# Tuning an antibody against an SCP2 domain protein

The target is an SCP2 domain-containing protein from Streptomycetaceae: MTVDHRTLFGALLADDDFTARLKDRGLSLYFVPPEPGAAVFVSSDGVAAGEPPFPPTLRFEMGQDTAHEIWSGRLPLMNAVVERRLAIKGPVGRVRQLADLLPAVCATYAELSARPRS

The starting antibody Fv, numbered sequentially along each chain: VH: QVQLVQSGAEVKKPGASVKVSCKAFGYTQIDIFMHWVRQAPGQGLEWVGWIYLYNGKTNYAQKFQGRVTMTRDTSISTAYMELSRLRSDDTAVYYCARPDPNLELKSVMAYWGQGTMVTVSS VL: DIQMTQSPSSVSASVGDRVTIACRASQSIGSRLNWYQQRPGKAPQLLIYAASTLQSGVPSRFSGSGSGTDFTLTINSLQPEDFATYYCQQAYSHPLTFGGGTKLEIK

Here is the predicted structure of the unmutated complex.
């Protein structure tokens, strides 16, 4: 990943529309890579490293390469699940609620990945 | 350990502008929300807005929209708030404040600068 | 905008007393309520976030409770350093808003 989940979702939470959508849907996301201690929790309230401050609605288990392909828009979520590169834990209806947020996530990832270090 | 140090007191005439700075010490992380809050003499706290230091995105209270500009210079770990077309009722202490870097709850102001008195006198 | 109403606006109390300060939101904010202490001439300091979680370094005599619209800050066994003004703040939606404050004075 060119930026980690902390930076990506921090930038998304600076967008009022994205933040309101997470809040209105009660969505919270927990990203768990294979590396111990590298998990990231996201809610409309902020981003936390490590243990979630409250139970997430969706848990995502994937490596950094898979995350990069998903956020780059090159790998659809369901393809990643079918290929066993991504495990999603949580209610199926909540996954659908996330789906229309993905374009904003991918657009922000592209923006952050294109930035030179200044 | 986090310290926020603000620029010194300012005395301004109505119609002028003021730019207050807030420099971070002991912690240079820039993926954080920096808030600005003001307090008129003898009055309560009033949120002005925030800037997300990483990308410069801002959110201003509607009351200040069109008069406030928040910026940052990440190379010197400094945030700025500029308020234009000053009026006497803008006389206040202006604080910068930020979340705890270990638990980044964007709307929780865990660390505060010492405040900058801005006096607008006719 | 979410209005935050604090009561009382001031309270006189003695060292050792128990004091309760109320904060009411104009709409439900869940548990997204913070408490700040401000000593005269000083910047505010965070006491409690998420309605009931003590900030690191805050003495256990402080506690917060409530959810939805009604919230309470309680100070057990007041100490001399607790005489200050207390503010609640909703963290639910923009603009962020504060209560009007409660001044705690020595009797």
């Amino acid at each position: 990943m060119t930026v980690d989940h902390r930076t990506l979702f921090g930038a998304l939470l600076a967008d009022d529309d994205f933040t309101a959508r997470l809040k209105d849907r009660g969505l919270s996301l927990y990203f768990v890579p294979p590396e111990p201690g590298a998990a990231v929790f996201v809610s409309s309230d902020g981003v936390a490293a490590g243990e979630p401050p409250f139970p997430p609605t969706l848990r995502f288990e994937m490596g950094q390469d898979t995350a990069h392909e998903i956020w780059s828009g090159r790998l659809p979520l369901m393809n990643a699940v079918v290929e066993r590169r991504l495990a999603i834990k949580g209610p199926v209806g909540r996954v659908r609620q996330l789906a229309d947020l993905l374009p904003a996530v991918c657009a922000t990832y592209a923006e952050l990945s294109a930035r030179p270090r200044s | 350990q986090v310290q926020l140090v603000q620029s010194g007191a300012e005395v301004k005439k109505p119609g002028a502008s003021v730019k207050v700075s807030c420099k971070a010490f002991g912690y240079t992380q820039i993926d954080i929300f920096m808030h600005w809050v003001r307090q008129a003499p003898g009055q309560g706290l009033e949120w002005v807005g925030w800037i997300y230091l990483y990308n410069g995105k801002t959110n201003y209270a509607q009351k200040f929209q069109g008069r406030v500009t928040m910026t940052r210079d990440t190379s010197i770990s400094t945030a700025y708030m500029e308020l234009s077309r000053l009026r006497s009722d803008d006389t206040a202490v202006y604080y910068c404040a930020r979340p705890d870097p270990n638990l980044e709850l964007k709307s929780v102001m865990a660390y505060w600068g010492q405040g900058t008195m801005v006096t607008v006198s006719s | 905008d979410i209005q935050m109403t604090q009561s009382p606006s001031s309270v006189s109390a003695s060292v050792g007393d128990r004091v309760t300060i109320a904060c009411r939101a104009s709409q439900s904010i869940g548990s997204r309520l913070n408490w700040y202490q401000q000593r005269p001439g000083k910047a505010p300091q965070l006491l409690i976030y998420a309605a009931s979680t003590l900030q690191s370094g805050v003495p256990s005599r402080f506690s917060g409770s409530g959810s939805g619209t009604d919230f309470t800050l309680t100070i057990n066994s007041l100490q001399p350093e607790d005489f200050a003004t207390y503010y609640c703040q909703q963290a639910y939606s923009h603009p962020l808003t504060f209560g009007g404050g409660t001044k705690l004075e020595i009797k």

Every structure and effect here is a computer prediction, and none has been confirmed by experiment.

## The first loops and CDR-H2

Round 1 makes the change heavy-chain Q29→D, in CDR-H1, and it is predicted to be harmless but no improvement. The glutamine only grazes target R6, whereas aspartate forms a salt bridge with it. Heavy-chain D31 already pairs with that arginine, so a second acid may have little to add. The starting design remains the incumbent, the best so far.

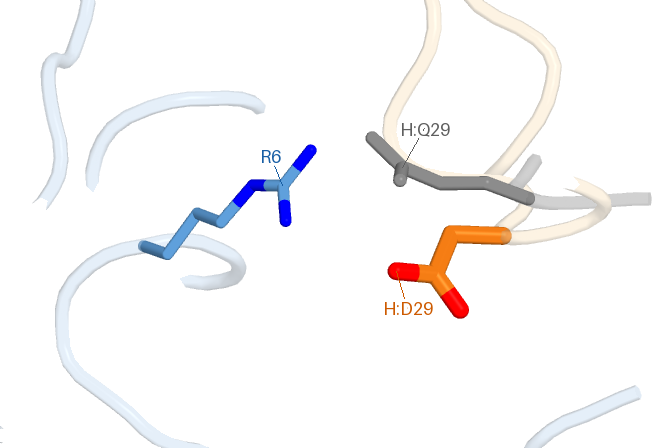
Heavy-chain Q29→D beside target R6, with the old side chain gray, the new one orange and the target blue. Throughout, dashed lines are the polar contacts of just the one model drawn; only those that persist from model to model count as bonds in the text.

In round 2, light-chain R32→D in CDR-L1 is expected to hurt badly. The arginine lies against target D45 and forms a salt bridge with it, while the variant has no reliably predicted binding position. Putting one acid opposite another probably turns attraction into repulsion.

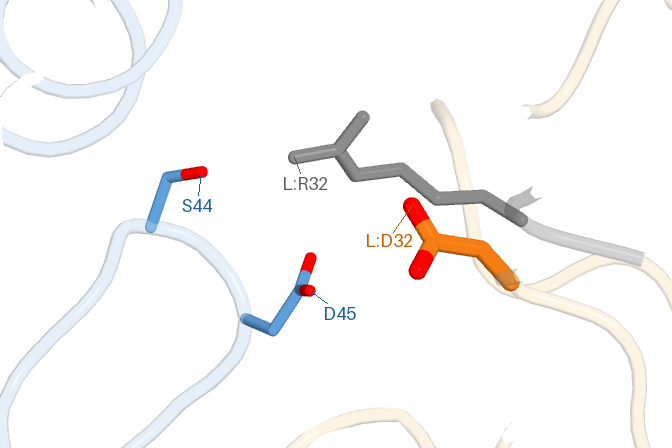
Light-chain R32→D near target S44 and D45.

Round 3 tries heavy-chain Y52→V in CDR-H2, which is predicted to be very harmful. The tyrosine covers target G10, A11 and A14, a helix surface whose small residues leave room for a flat ring. With valine the complex is no longer modelled with confidence, perhaps because a short, branched side chain cannot span that patch.

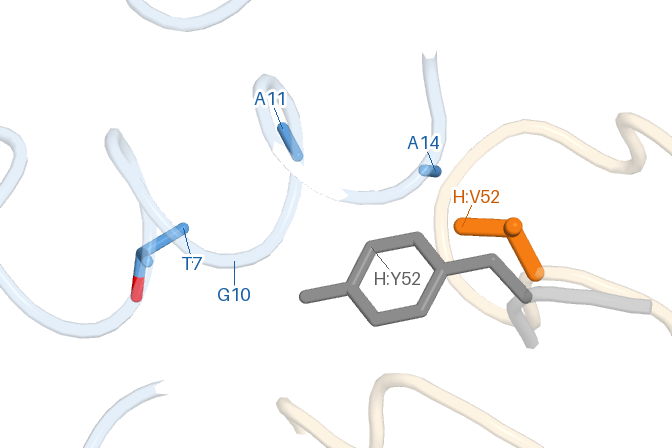
Heavy-chain Y52→V facing target G10, A11 and A14.

Heavy-chain Q29→D and Y52→N come together in round 4 and are expected to hurt severely. No dependable complex emerges. Since the aspartate alone is harmless, suspicion falls on the small, polar asparagine replacing the ring over the target helix.

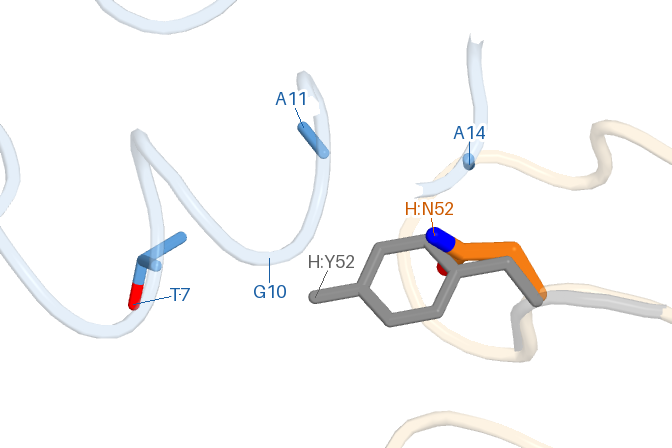
Heavy-chain Y52→N, overlaid on the incumbent's pose, with target G10, A11 and A14.

Round 5 tests heavy-chain Q29→Y, and the change is predicted to be harmful. Like glutamine, tyrosine only brushes target R6, and heavy-chain D31 even gains a hydrogen bond to target T7. These contacts do not explain the decline.

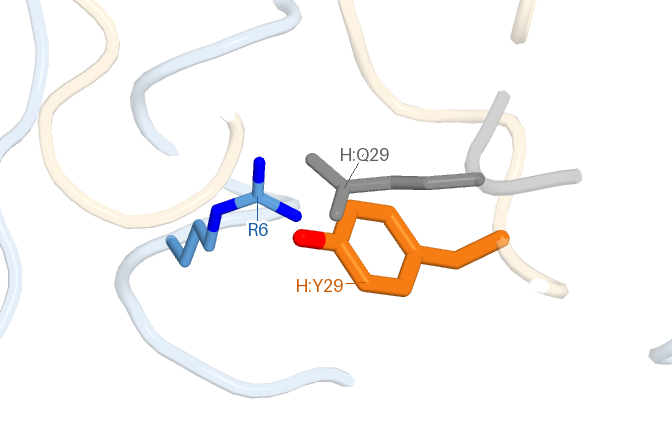
Heavy-chain Q29→Y beside target R6.

Back in CDR-H2, round 6's heavy-chain K57→I is expected to hurt greatly. The lysine rests against target A14, and with isoleucine the antibody's placement becomes uncertain. Lysine's reach or flexibility may matter, though this modest contact hardly accounts for so large an effect.

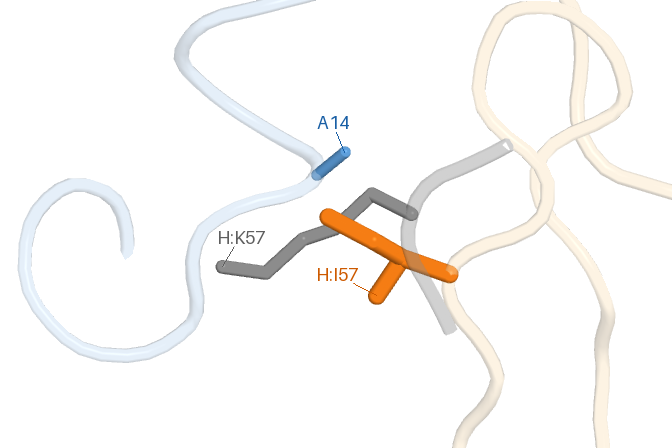
Heavy-chain K57→I next to target A14.

## CDR-H3 and the target's loop and strand

Round 7 combines heavy-chain Q29→D with heavy-chain K106→Y in CDR-H3, a pairing predicted to be very harmful. In the incumbent, the lysine hydrogen-bonds to target T19 and the backbone of L13, while its own backbone pairs with that of target D45. The variant cannot be placed reliably. Given round 1, the likelier cause is the tyrosine, whose rigid ring is a poor substitute for an amine on a flexible chain.

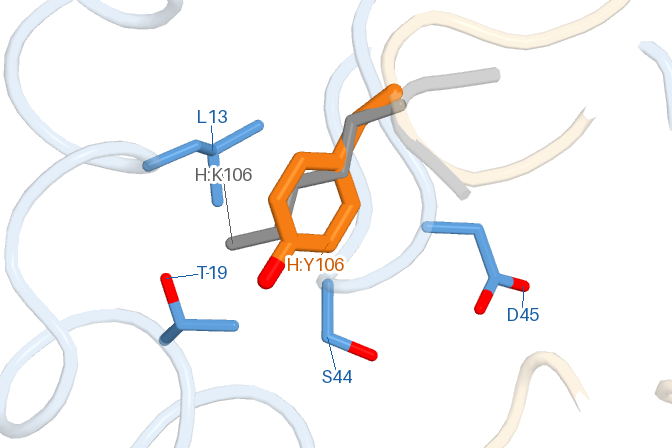
Heavy-chain K106→Y, overlaid on the incumbent's pose, with target L13, T19 and D45.

In round 8, heavy-chain F33→W and K106→N are together expected to hurt badly. The CDR-H1 phenylalanine sits against target L13 and A14, near the lysine's hydrogen bonds, and the variant yields no trustworthy complex. Tryptophan may be too bulky, asparagine too short, or both.

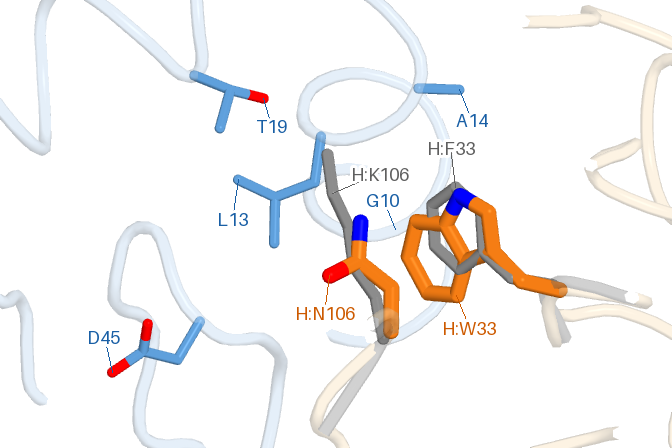
Heavy-chain F33→W and K106→N, overlaid on the incumbent's pose, with target L13, A14, T19 and D45.

Round 9 brings heavy-chain E104→Y, also in CDR-H3, and it is expected to help. Glutamate makes a salt bridge with target R6 and a backbone hydrogen bond with target V47. Tyrosine gives up the bridge, keeps the backbone bond and adds another to target G46. It also nestles against target F41, the stretch from D45 to A48, and P53 and F54.

Covering this strand and loop surface seems to outweigh losing both the charge pair and heavy-chain F33's contact with target L13. The variant becomes the incumbent.

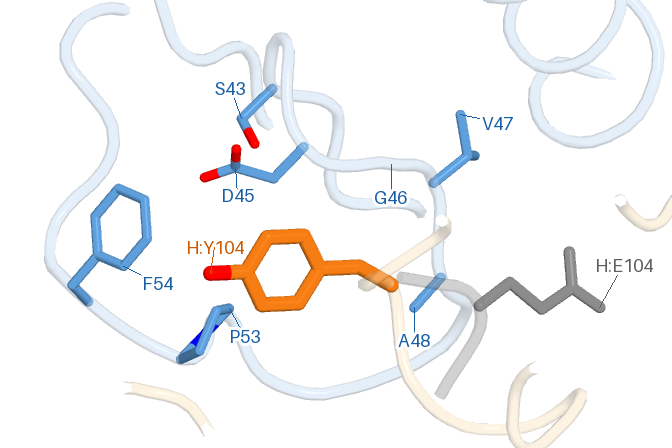
Heavy-chain E104→Y among target D45, G46, V47, A48, P53 and F54.

## The helix face and its edges

Heavy-chain Y52→F, in round 10, is predicted to be helpful. Phenylalanine covers the same target G10, A11 and A14, and this nonpolar patch may prefer a ring without a hydroxyl. The shifts elsewhere are mixed: heavy-chain D31 settles against target R6 and T7 but nears the like-charged target D4, and heavy-chain K106 loses its bond to target L13. The new incumbent carries heavy-chain F52 and Y104.

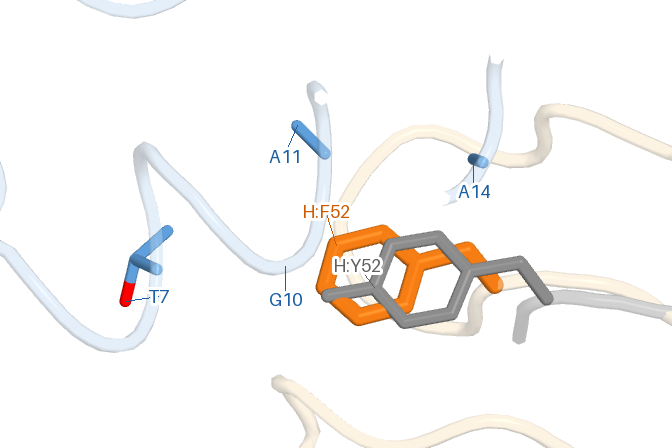
Heavy-chain Y52→F facing target G10, A11 and A14.

Round 11 pairs heavy-chain F52→T with heavy-chain S107→R, and the combination is expected to hurt severely. The binding position is again uncertain. Threonine removes the ring from the target helix, echoing round 3. However, the arginine adds bulk and charge at a CDR-H3 position that has no steady target contact in the incumbent, so neither change can be blamed alone.

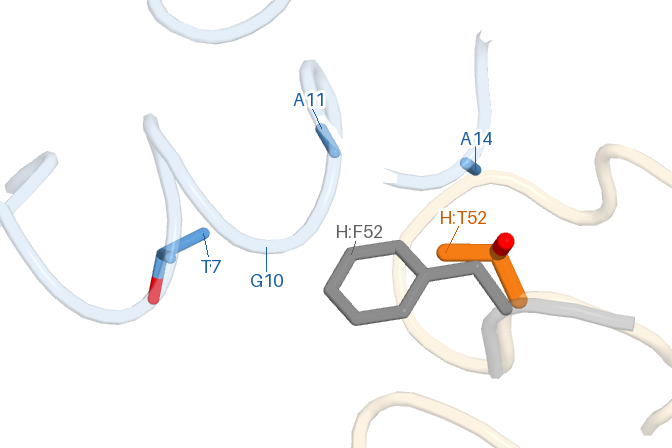
Heavy-chain F52→T facing target G10, A11 and A14.

For round 12, heavy-chain Q29→Y and light-chain H94→S are jointly predicted to be harmful. The tyrosine now leans on target R6, but in CDR-L3 the serine loses the histidine's hydrogen bond to target D16. Heavy-chain K106 regains its bond to target L13, while heavy-chain Y104 no longer lies against target G46. The missing histidine may contribute, although the tyrosine change is also unfavorable by itself in round 5.

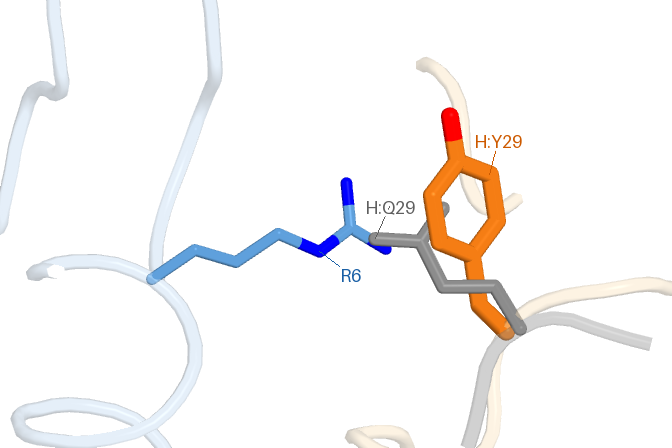
Heavy-chain Q29→Y next to target R6.

Round 13's change, heavy-chain D31→I in CDR-H1, is expected to hurt a great deal. The aspartate forms a salt bridge with target R6 and a hydrogen bond with T7, whereas isoleucine merely rests on T7. Heavy-chain Y104 also loses contact with target F41 and D45, along with its backbone bond to G46. The acid's polar interactions appear well worth its closeness to target D4.

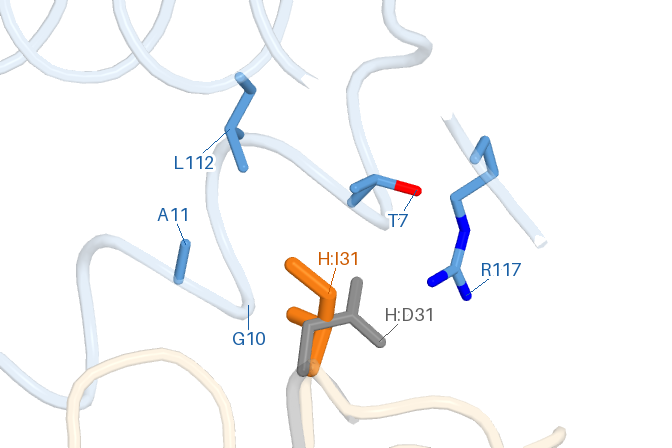
Heavy-chain D31→I, with the old binder overlaid on the new pose, near target T7, G10, A11 and L112.

## Both third loops and CDR-H2

Round 14 introduces heavy-chain L103→Q in CDR-H3 and light-chain A91→Y in CDR-L3, which together are predicted to be helpful. The leucine skims target V47 and A48, and the glutamine skims only A48. Light-chain position 91 just reaches target D45 with either residue.

Elsewhere, heavy-chain K106 recovers its bond to target L13, and heavy-chain framework R72 is no longer close to the like-charged target R115. Against that, heavy-chain D31 eases off target T7 and heavy-chain Y104 loses its backbone bond to target G46. The benefit may be indirect and cannot be assigned to either change. Both join the incumbent.

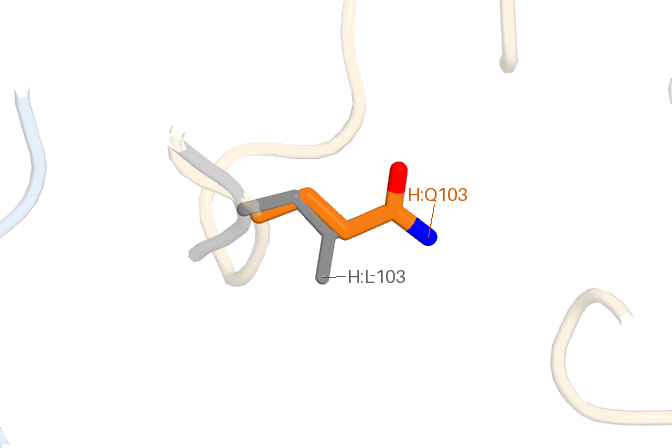
Heavy-chain L103→Q, with no target residue near enough to be drawn.

In round 15, heavy-chain F52→Y is expected to hurt. Both rings cover target G10, A11 and A14, and heavy-chain D31 is no longer close to target D4, so the contacts offer no clear cause. Still, the result agrees with round 10: phenylalanine is preferred in both backgrounds.

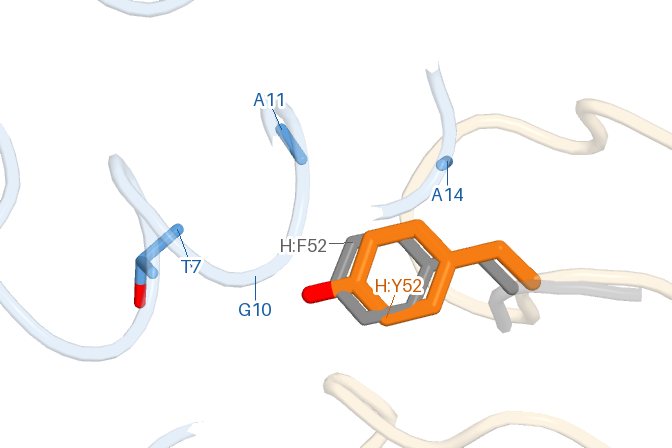
Heavy-chain F52→Y facing target G10, A11 and A14.

Round 16 tries heavy-chain Y104→R, which is predicted to be harmful. Arginine keeps the backbone bond to target V47 but gives up the ring's broad contact with the strand and loop. It also brings a positive charge close to target R6, and heavy-chain D31 no longer fits snugly against that residue. Lost packing and repulsion probably both contribute.

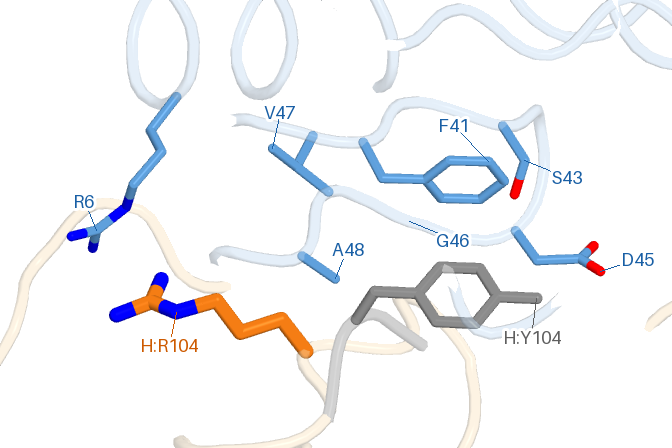
Heavy-chain Y104→R among target R6, F41, D45, G46, V47 and A48.

## What this target wants

The best design overall is the round 14 incumbent, with heavy-chain Y52→F, L103→Q and E104→Y plus light-chain A91→Y. Its predicted interface is far better than that of the starting design.

Its sequence: VH: QVQLVQSGAEVKKPGASVKVSCKAFGYTQIDIFMHWVRQAPGQGLEWVGWIFLYNGKTNYAQKFQGRVTMTRDTSISTAYMELSRLRSDDTAVYYCARPDPNQYLKSVMAYWGQGTMVTVSS VL: DIQMTQSPSSVSASVGDRVTIACRASQSIGSRLNWYQQRPGKAPQLLIYAASTLQSGVPSRFSGSGSGTDFTLTINSLQPEDFATYYCQQYYSHPLTFGGGTKLEIK

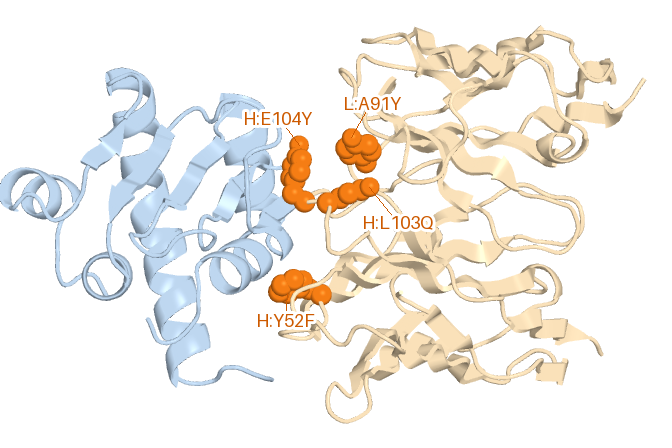
The whole final complex, with the target pale blue, the binder pale orange and side chains that differ from the start shown as orange spheres.

The predictions favor aromatic rings on two surfaces. At heavy-chain 52, over target G10, A11 and A14, phenylalanine beats tyrosine, and every variant with a smaller residue fares far worse. At heavy-chain 104, along the target strand around V47, tyrosine beats both charged residues tried.

Around those rings, they favor matched polar partners: heavy-chain D31 for target R6, light-chain R32 for target D45, and probably heavy-chain K106 for the backbone of target L13, though that lysine is only changed in combination. Heavy-chain K57 beside target A14 is also worth keeping, while heavy-chain Q103 and light-chain Y91 are supported only as a pair.

The predictions argue against an acid facing target D45, a positive charge at heavy-chain 104, a hydrophobic replacement for heavy-chain D31, and tyrosine at heavy-chain 29, where glutamine and aspartate do about equally well.